Changes to a minibinder against a bacterial four helix bundle protein

The target is a four helix bundle protein from bacteria.

Target sequence: MKEVRFRFKNFKVYQDAKKFCKFCRGIVKEYIEPIDKDLASQIKRALHSLVLNIAEGAADNSDVEFARFLGISIRSVYETVAGFDLAVLYELISDEINEKIEADAHELVKQLSAFRNSLKSD

Starting binder sequence: MSAYQRFARELVRDPDYRGLTDGLVRALPGIISPEVAALLPGYDPNSEADKERLRVAVREALAEEARQ

The two are predicted to dock like this:
């Protein structure tokens, strides 16, 4: 029987994406979900898509397909940021909370983009 | 044997790093965790020269593994 390995768990970007997801889900649970369940649900789906697409990309042997999944993860970060931007507009979270979310999101997009670009041969 | 060569040989023996593609080798300096990077003496993860030295060492270790 071949040994099954889940190597994505050791990737820095995967570990950082999980931390971002956990932090953002805490904000959603405390401030958004009690008032706007539909917005909370949409943000949570985007957060899970970010994390799960990194893992799915690692299952493929093809760098092109891995890069495609990382692209999906990047778009999910953008969707997350847009969801929290709406939460600010609806006065559910403070600008200070949102600024931290955006700073962490920006760093995560940088990591994902660098990873994706490295998979694409120059 | 240099510290980079020793580190790379140990790394590619790890089942999680066995069989890296060229793309993953290029990505490797950015995807290894801080804990793993700390095992390589003198490695600066912000140095392009150090990252390239790491990539070269890993490519050599993978080629060596493929010849066994």

All structures and binding effects described here are computed, and it would take experiments to confirm them.

The first mutant, G30→Q in the binder's second helix, is a better predicted binder than the starting design. Glycine only grazes target K12. With glutamine, the backbone at this position hydrogen bonds to the backbones of target K12 and V13, and the residue lies against target Q111 and F115. Elsewhere, binder R18 gains a backbone hydrogen bond to target R7, and binder R26 settles against target S118. The benefit probably comes from linking two separate stretches of the target through one residue. This mutant becomes the parent, the design on which further changes are made and judged.

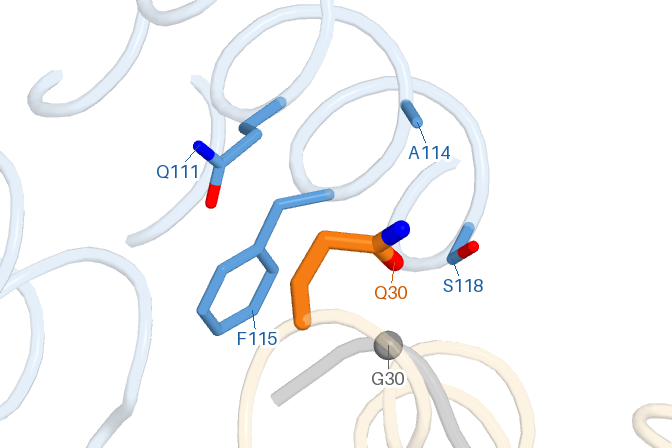
G30→Q near target Q111, A114, F115 and S118, with the old side chain in gray, the new one in orange and target residues in blue. In every panel, a dashed line is a polar contact in that particular model; the description keeps to bonds found in a majority of the models.

The combination of R26→Q, A27→S and I32→V is far inferior to the parent by the score. In the parent's second helix, R26 hydrogen bonds to target S118 and A27 rests on target F115, while I32 in the following loop just brushes target K12. The mutant cannot be placed reliably on the target. A polar serine may be unwelcome against the phenylalanine ring, but the three effects cannot be separated.

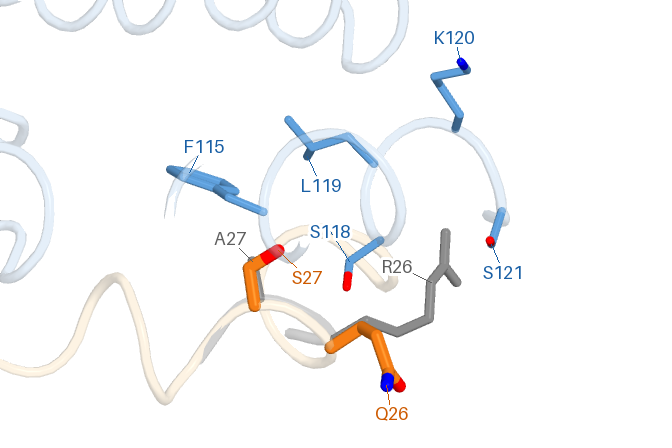
R26→Q and A27→S beside target F115, S118, L119, K120 and S121.

Making P15→E, L20→Y and L24→V together gives a much poorer predicted binder. The parent's loop residue P15 lies against target R5, L20 in the same loop scarcely reaches target R7, and L24 in the second helix nestles among target F66, F115 and L119. No dependable bound structure emerges for the mutant. Valine may be too short for that hydrophobic patch, and losing proline may loosen the loop, though no single change can be blamed.

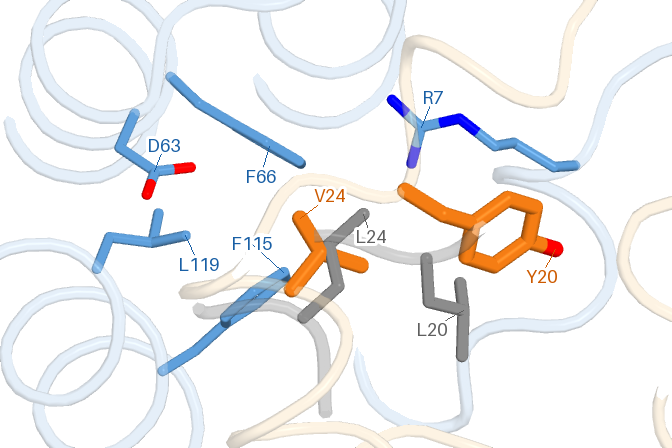
L24→V and L20→Y with target R7, D63, F66, F115 and L119.

D14→R leaves predicted binding about level with the parent. Neither side chain at this loop position keeps a contact with the target, but the neighbours shift. Binder P15 and D16 leave target R5 for V4, giving up the D16 salt bridge, while P15 also reaches target M1 and D16 parts from target R7. The loop seems to have a second arrangement of similar value, and the change is not kept.

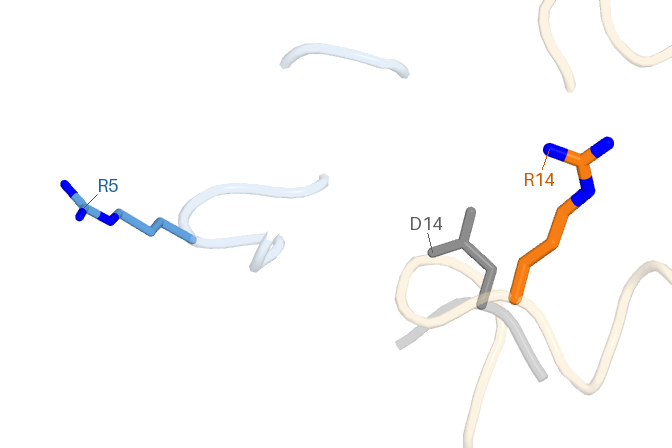
D14→R shown with target R5.

At the same position, D14→E is inferior by the score. Glutamate preserves the charge and, like aspartate, makes no lasting target contact. Binder D16 gains some packing against target N10, while binder L24 loses touch with target L119. That lost hydrophobic contact may matter, but how the longer side chain would cause it is unclear.

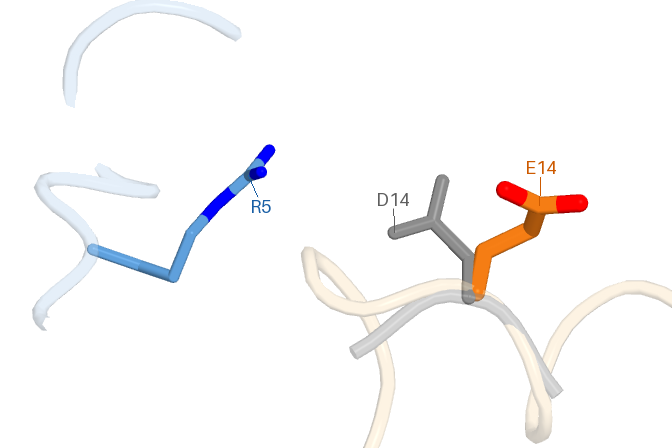
D14→E shown with target R5.

A27→G, in the second helix, yields a better predicted binder. Alanine sits against target F115, whereas glycine only skims F115 and S118, and binder Q30 gains a hydrogen bond to target Q111. Glycine usually costs a helix some stability, but here removing the methyl group may let the helix seat more favorably, bringing Q30 within reach of its partner. The parent now carries G27 and Q30.

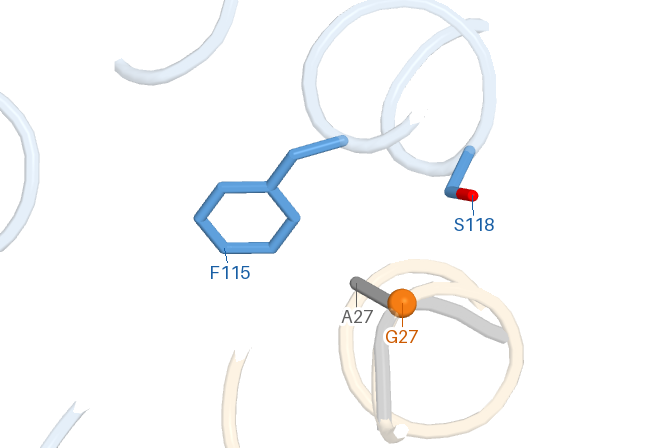
A27→G next to target F115 and S118.

With L20→F, the mutant and the parent are comparable by the score. Leucine hardly meets target R7, while the larger ring lies against both R7 and F11 of the target. However, two backbone hydrogen bonds disappear, from binder G23 to target D63 and from binder Q30 to target K12. The new packing and the lost bonds plausibly cancel, and leucine stays.

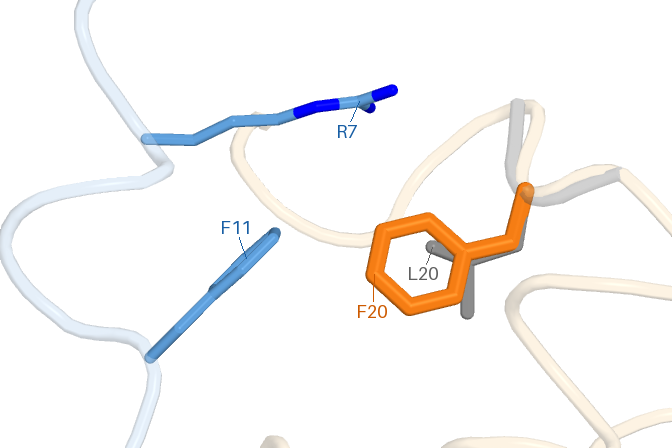
L20→F beside target R7 and F11.

A8→G, in the first helix, makes no appreciable difference to predicted binding. Neither residue engages the target, and the only contact lost is between binder P34 and target K12, which suggests that this contact contributes little. The parent keeps its alanine.

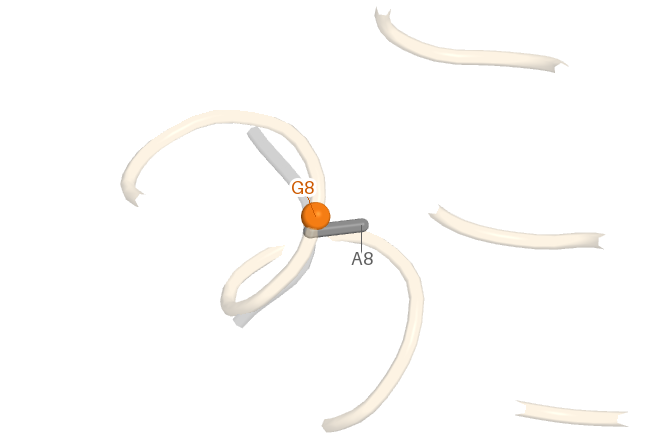
A8→G, with no target residue near enough to show.

Q30→L produces a far poorer predicted binder. The parent's glutamine combines backbone hydrogen bonds to target K12 and V13 with a hydrogen bond to target Q111 and packing against Q111 and F115. With leucine, there is no trustworthy model of the complex. Although leucine might seem suited to a neighbouring phenylalanine, its branched, nonpolar side chain cannot hydrogen bond, and this site appears to need a polar group.

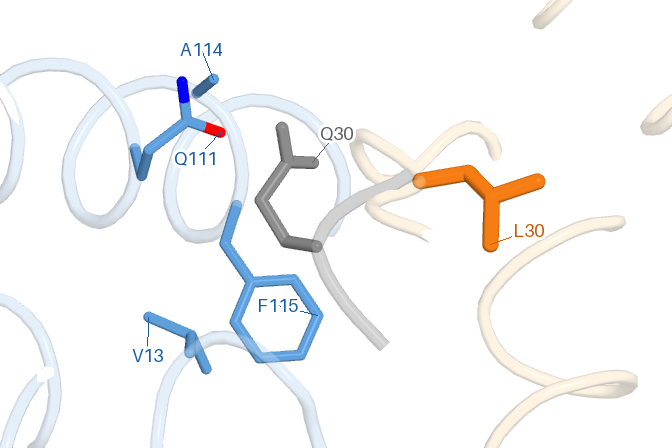
Q30→L, superimposed on the parent's pose, with target V13, Q111, A114 and F115.

The mutant carrying P15→W, D16→Y and R26→Y is greatly inferior by the score. In the parent, P15 touches target R5, and D16 forms a salt bridge with R5, lies along target R7 and hydrogen bonds to target N10. Binder R26 bonds to the backbone of target S118. The mutant's position on the target is too uncertain to assign contacts. Three bulky aromatic groups may be hard to fit against these polar surfaces, but their individual costs are unresolved here.

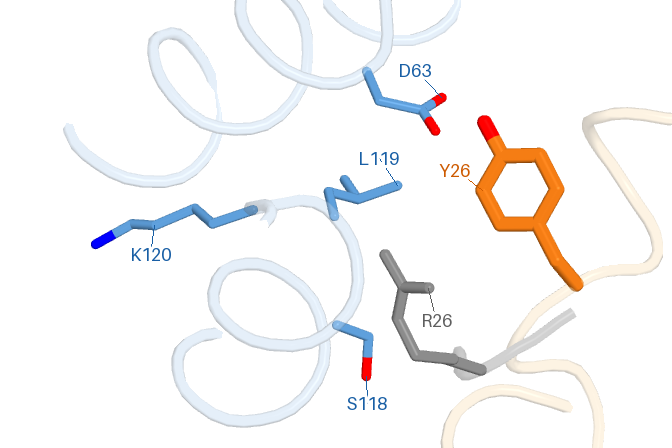
R26→Y, superimposed on the parent's pose, with target D63, S118, L119 and K120.

S33→Q, in the loop after the second helix, roughly ties with the parent as a predicted binder. Serine makes only glancing contact with target N10, K12 and Q15, while glutamine rests against N10 and hydrogen bonds to its backbone. Meanwhile binder P15 and D16 lose their hold on target R5, and D16 also leaves target R7. A gain in one loop seems to be offset in the other, and serine is retained.

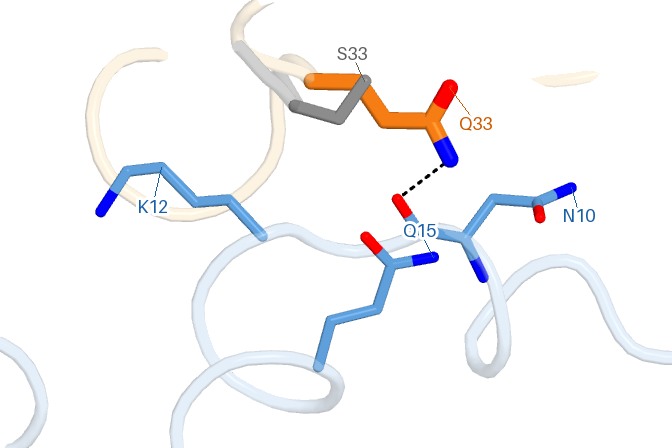
S33→Q near target N10, K12 and Q15.

D16→N is essentially neutral by the score. Asparagine keeps the hydrogen bond to target N10 but, being uncharged, cannot form the salt bridge with target R5. It touches target V4 in place of R7, binder P15 also moves from R5 to V4, and binder P34 loses target K12. The salt bridge therefore looks dispensable when these alternative contacts are available. Aspartate remains in the parent.

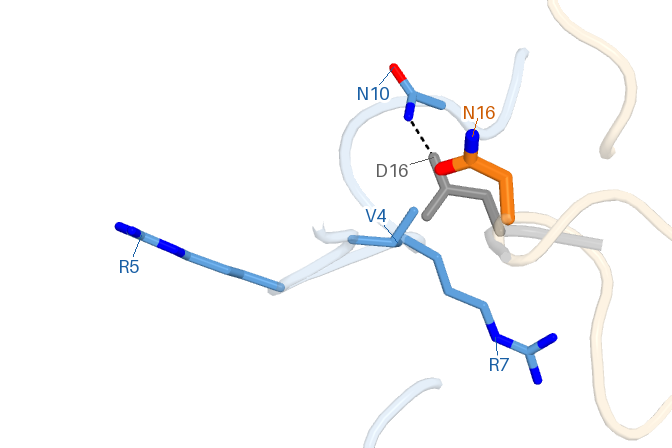
D16→N among target V4, R5, R7 and N10.

Together, Q5→E, R6→E and Q30→L make a much poorer predicted binder. The parent's Q5 and R6 sit in the first helix without holding any target residue, whereas Q30 is closely engaged, and the mutant has no convincing bound arrangement. Since Q30→L alone has a similarly large effect, it is probably sufficient to explain this one. Little can be learned about the added negative charge.

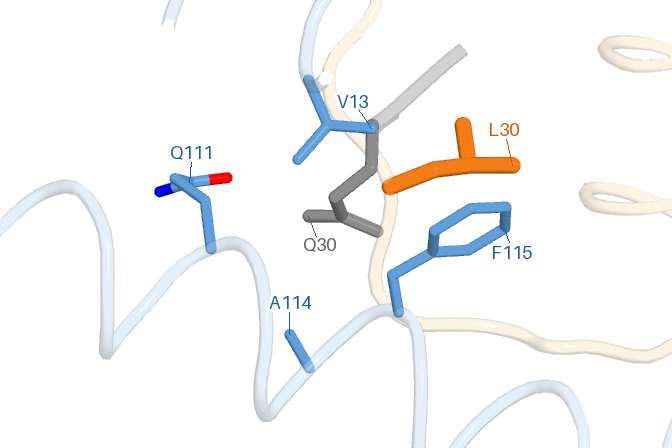
Q30→L in the triple mutant, overlaid on the parent's pose, with target V13, Q111, A114 and F115.

Q30→D is inferior to the parent by the score. Aspartate retains the backbone bonds to target K12 and V13, the hydrogen bond to Q111 and the contact with F115, but it no longer packs against Q111. Binder P15 and D16 also lose target R5, and binder L24 loses target F115. Keeping the hydrogen bonds may be why aspartate costs less than leucine, while its shorter reach or its charge may disturb the fit elsewhere.

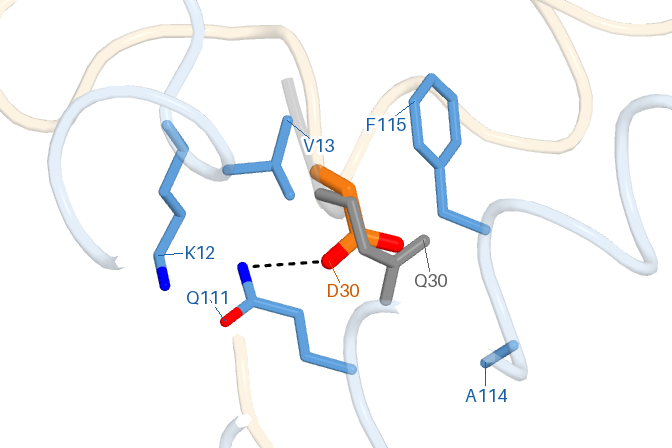
Q30→D with target K12, V13, Q111, A114 and F115.

On its own, D16→Y gives a poorer predicted binder. The ring lies across target V4, R7 and N10, but both the salt bridge to R5 and the hydrogen bond to N10 are gone, and binder P15 slides from target R5 to V4. Asparagine gives up the same salt bridge without penalty, so the likelier cause is the missing N10 hydrogen bond or the bulk of tyrosine.

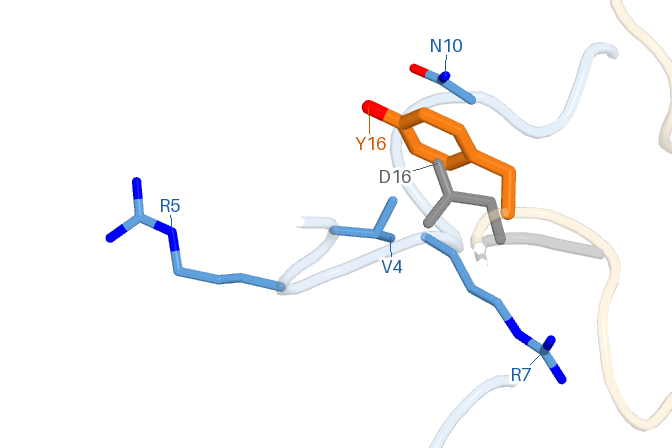
D16→Y among target V4, R5, R7 and N10.

K51→V, in the fourth helix, is superior by the score. Neither lysine nor valine has a persistent target contact, and the one addition at the interface is a hydrogen bond from binder R26 to the backbone of target S121. An indirect effect through the binder's fold is possible, but the contacts offer no direct explanation. V51 joins G27 and Q30 in the parent.

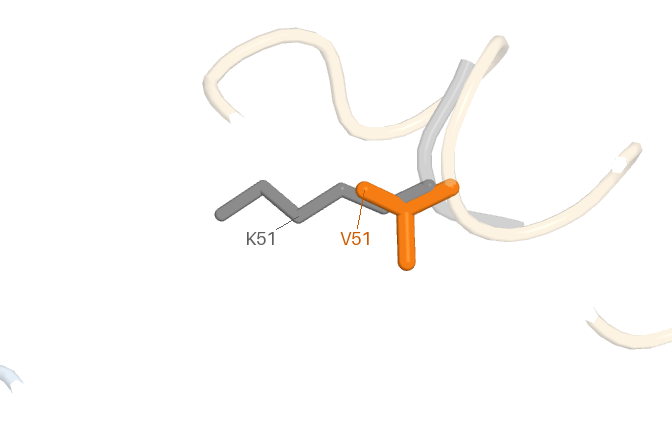
K51→V, with no target residue close enough to appear.

Repeated on the parent that carries V51, Q30→D comes out about even in predicted binding. Aspartate again holds the hydrogen bonds to target K12, V13 and Q111 and the contact with F115, while losing the packing against Q111. This time the only loss elsewhere is a hydrogen bond from the backbone of binder R26 to target S118. The cost of aspartate seems to depend on the rest of the binder, and glutamine stays.

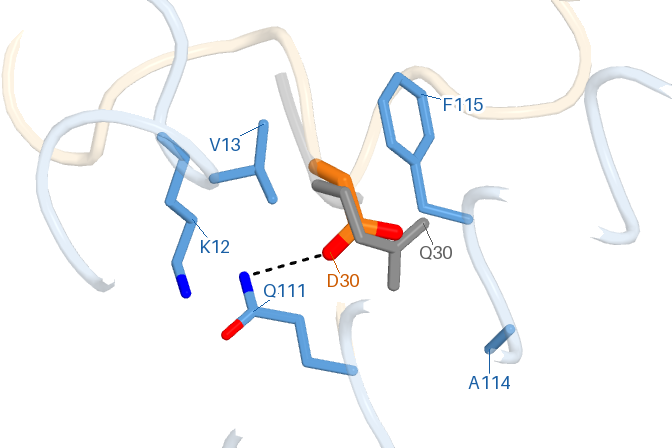
Q30→D in the V51 background, with target K12, V13, Q111, A114 and F115.

The mutant combining R26→K, A38→K and L39→N is a better predicted binder than the parent. Arginine at 26 hydrogen bonds to and lies against target S118 and S121, whereas lysine simply rests on S118. Binder positions 38 and 39, in the third helix, have no sustained target contact before or after, and binder S33 gains a contact with target K12. The contacts do not readily explain the improvement, and none of the three changes can be credited alone. All three are kept.

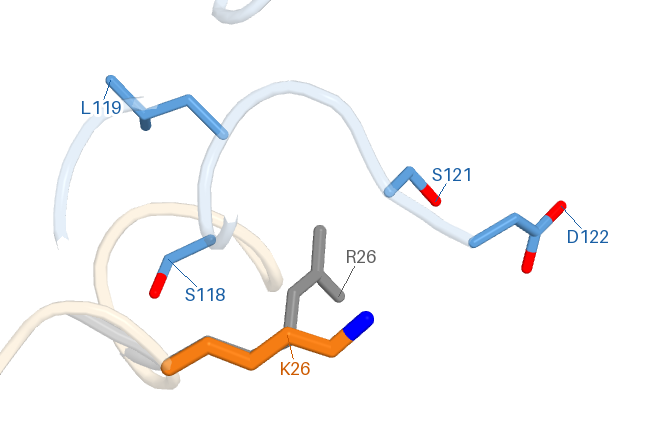
R26→K beside target S118, L119, S121 and D122.

This last mutant is the best design overall and a far better predicted binder than the start, with a confidently modelled interface. It carries R26→K, A27→G, G30→Q, A38→K, L39→N and K51→V.

Final binder sequence: MSAYQRFARELVRDPDYRGLTDGLVKGLPQIISPEVAKNLPGYDPNSEADVERLRVAVREALAEEARQ

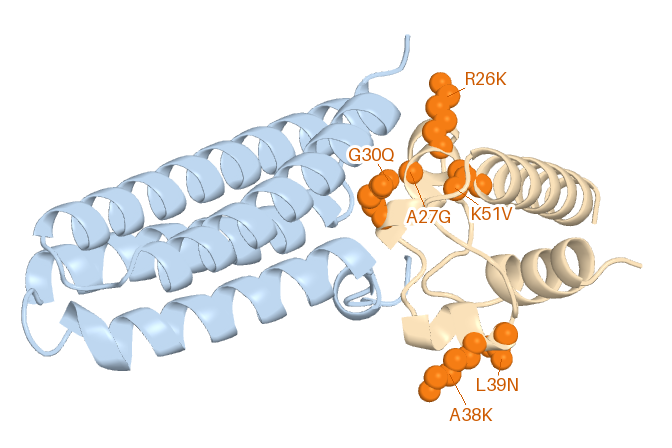
The final complex, with the target in pale blue, the binder in pale orange and the side chains that differ from the start as orange spheres.

Against this target, the predictions favor a binder whose second helix combines backbone hydrogen bonding with hydrophobic packing around target F115. Binder position 30 does best with glutamine, which pairs with the backbone of target K12 and V13 while reaching Q111 and F115. Aspartate there is at best equivalent, and leucine is strongly disfavored. Glycine is preferred to alanine at binder position 27. The hydrophobic contacts come from binder L24, against target F66, F115 and L119, and binder I31, against target F11 and F115, although neither is changed in isolation. Binder T21 and G23 add hydrogen bonds to target D63.

Toward the edges, the predictions favor a small polar residue at binder position 16, either aspartate or asparagine, that can hydrogen bond to target N10. Position 26 accommodates a long basic side chain beside target S118, with lysine favored in the company of K38 and N39, and valine at 51 helps without a steady target contact. The changes to avoid are leucine at 30, tyrosine at 16, glutamate at 14, and the combinations that put serine at 27, valine at 24 or aromatic residues at 15, 16 and 26. Extra contacts at 20 or 33 bring no predicted gain when established ones are lost elsewhere.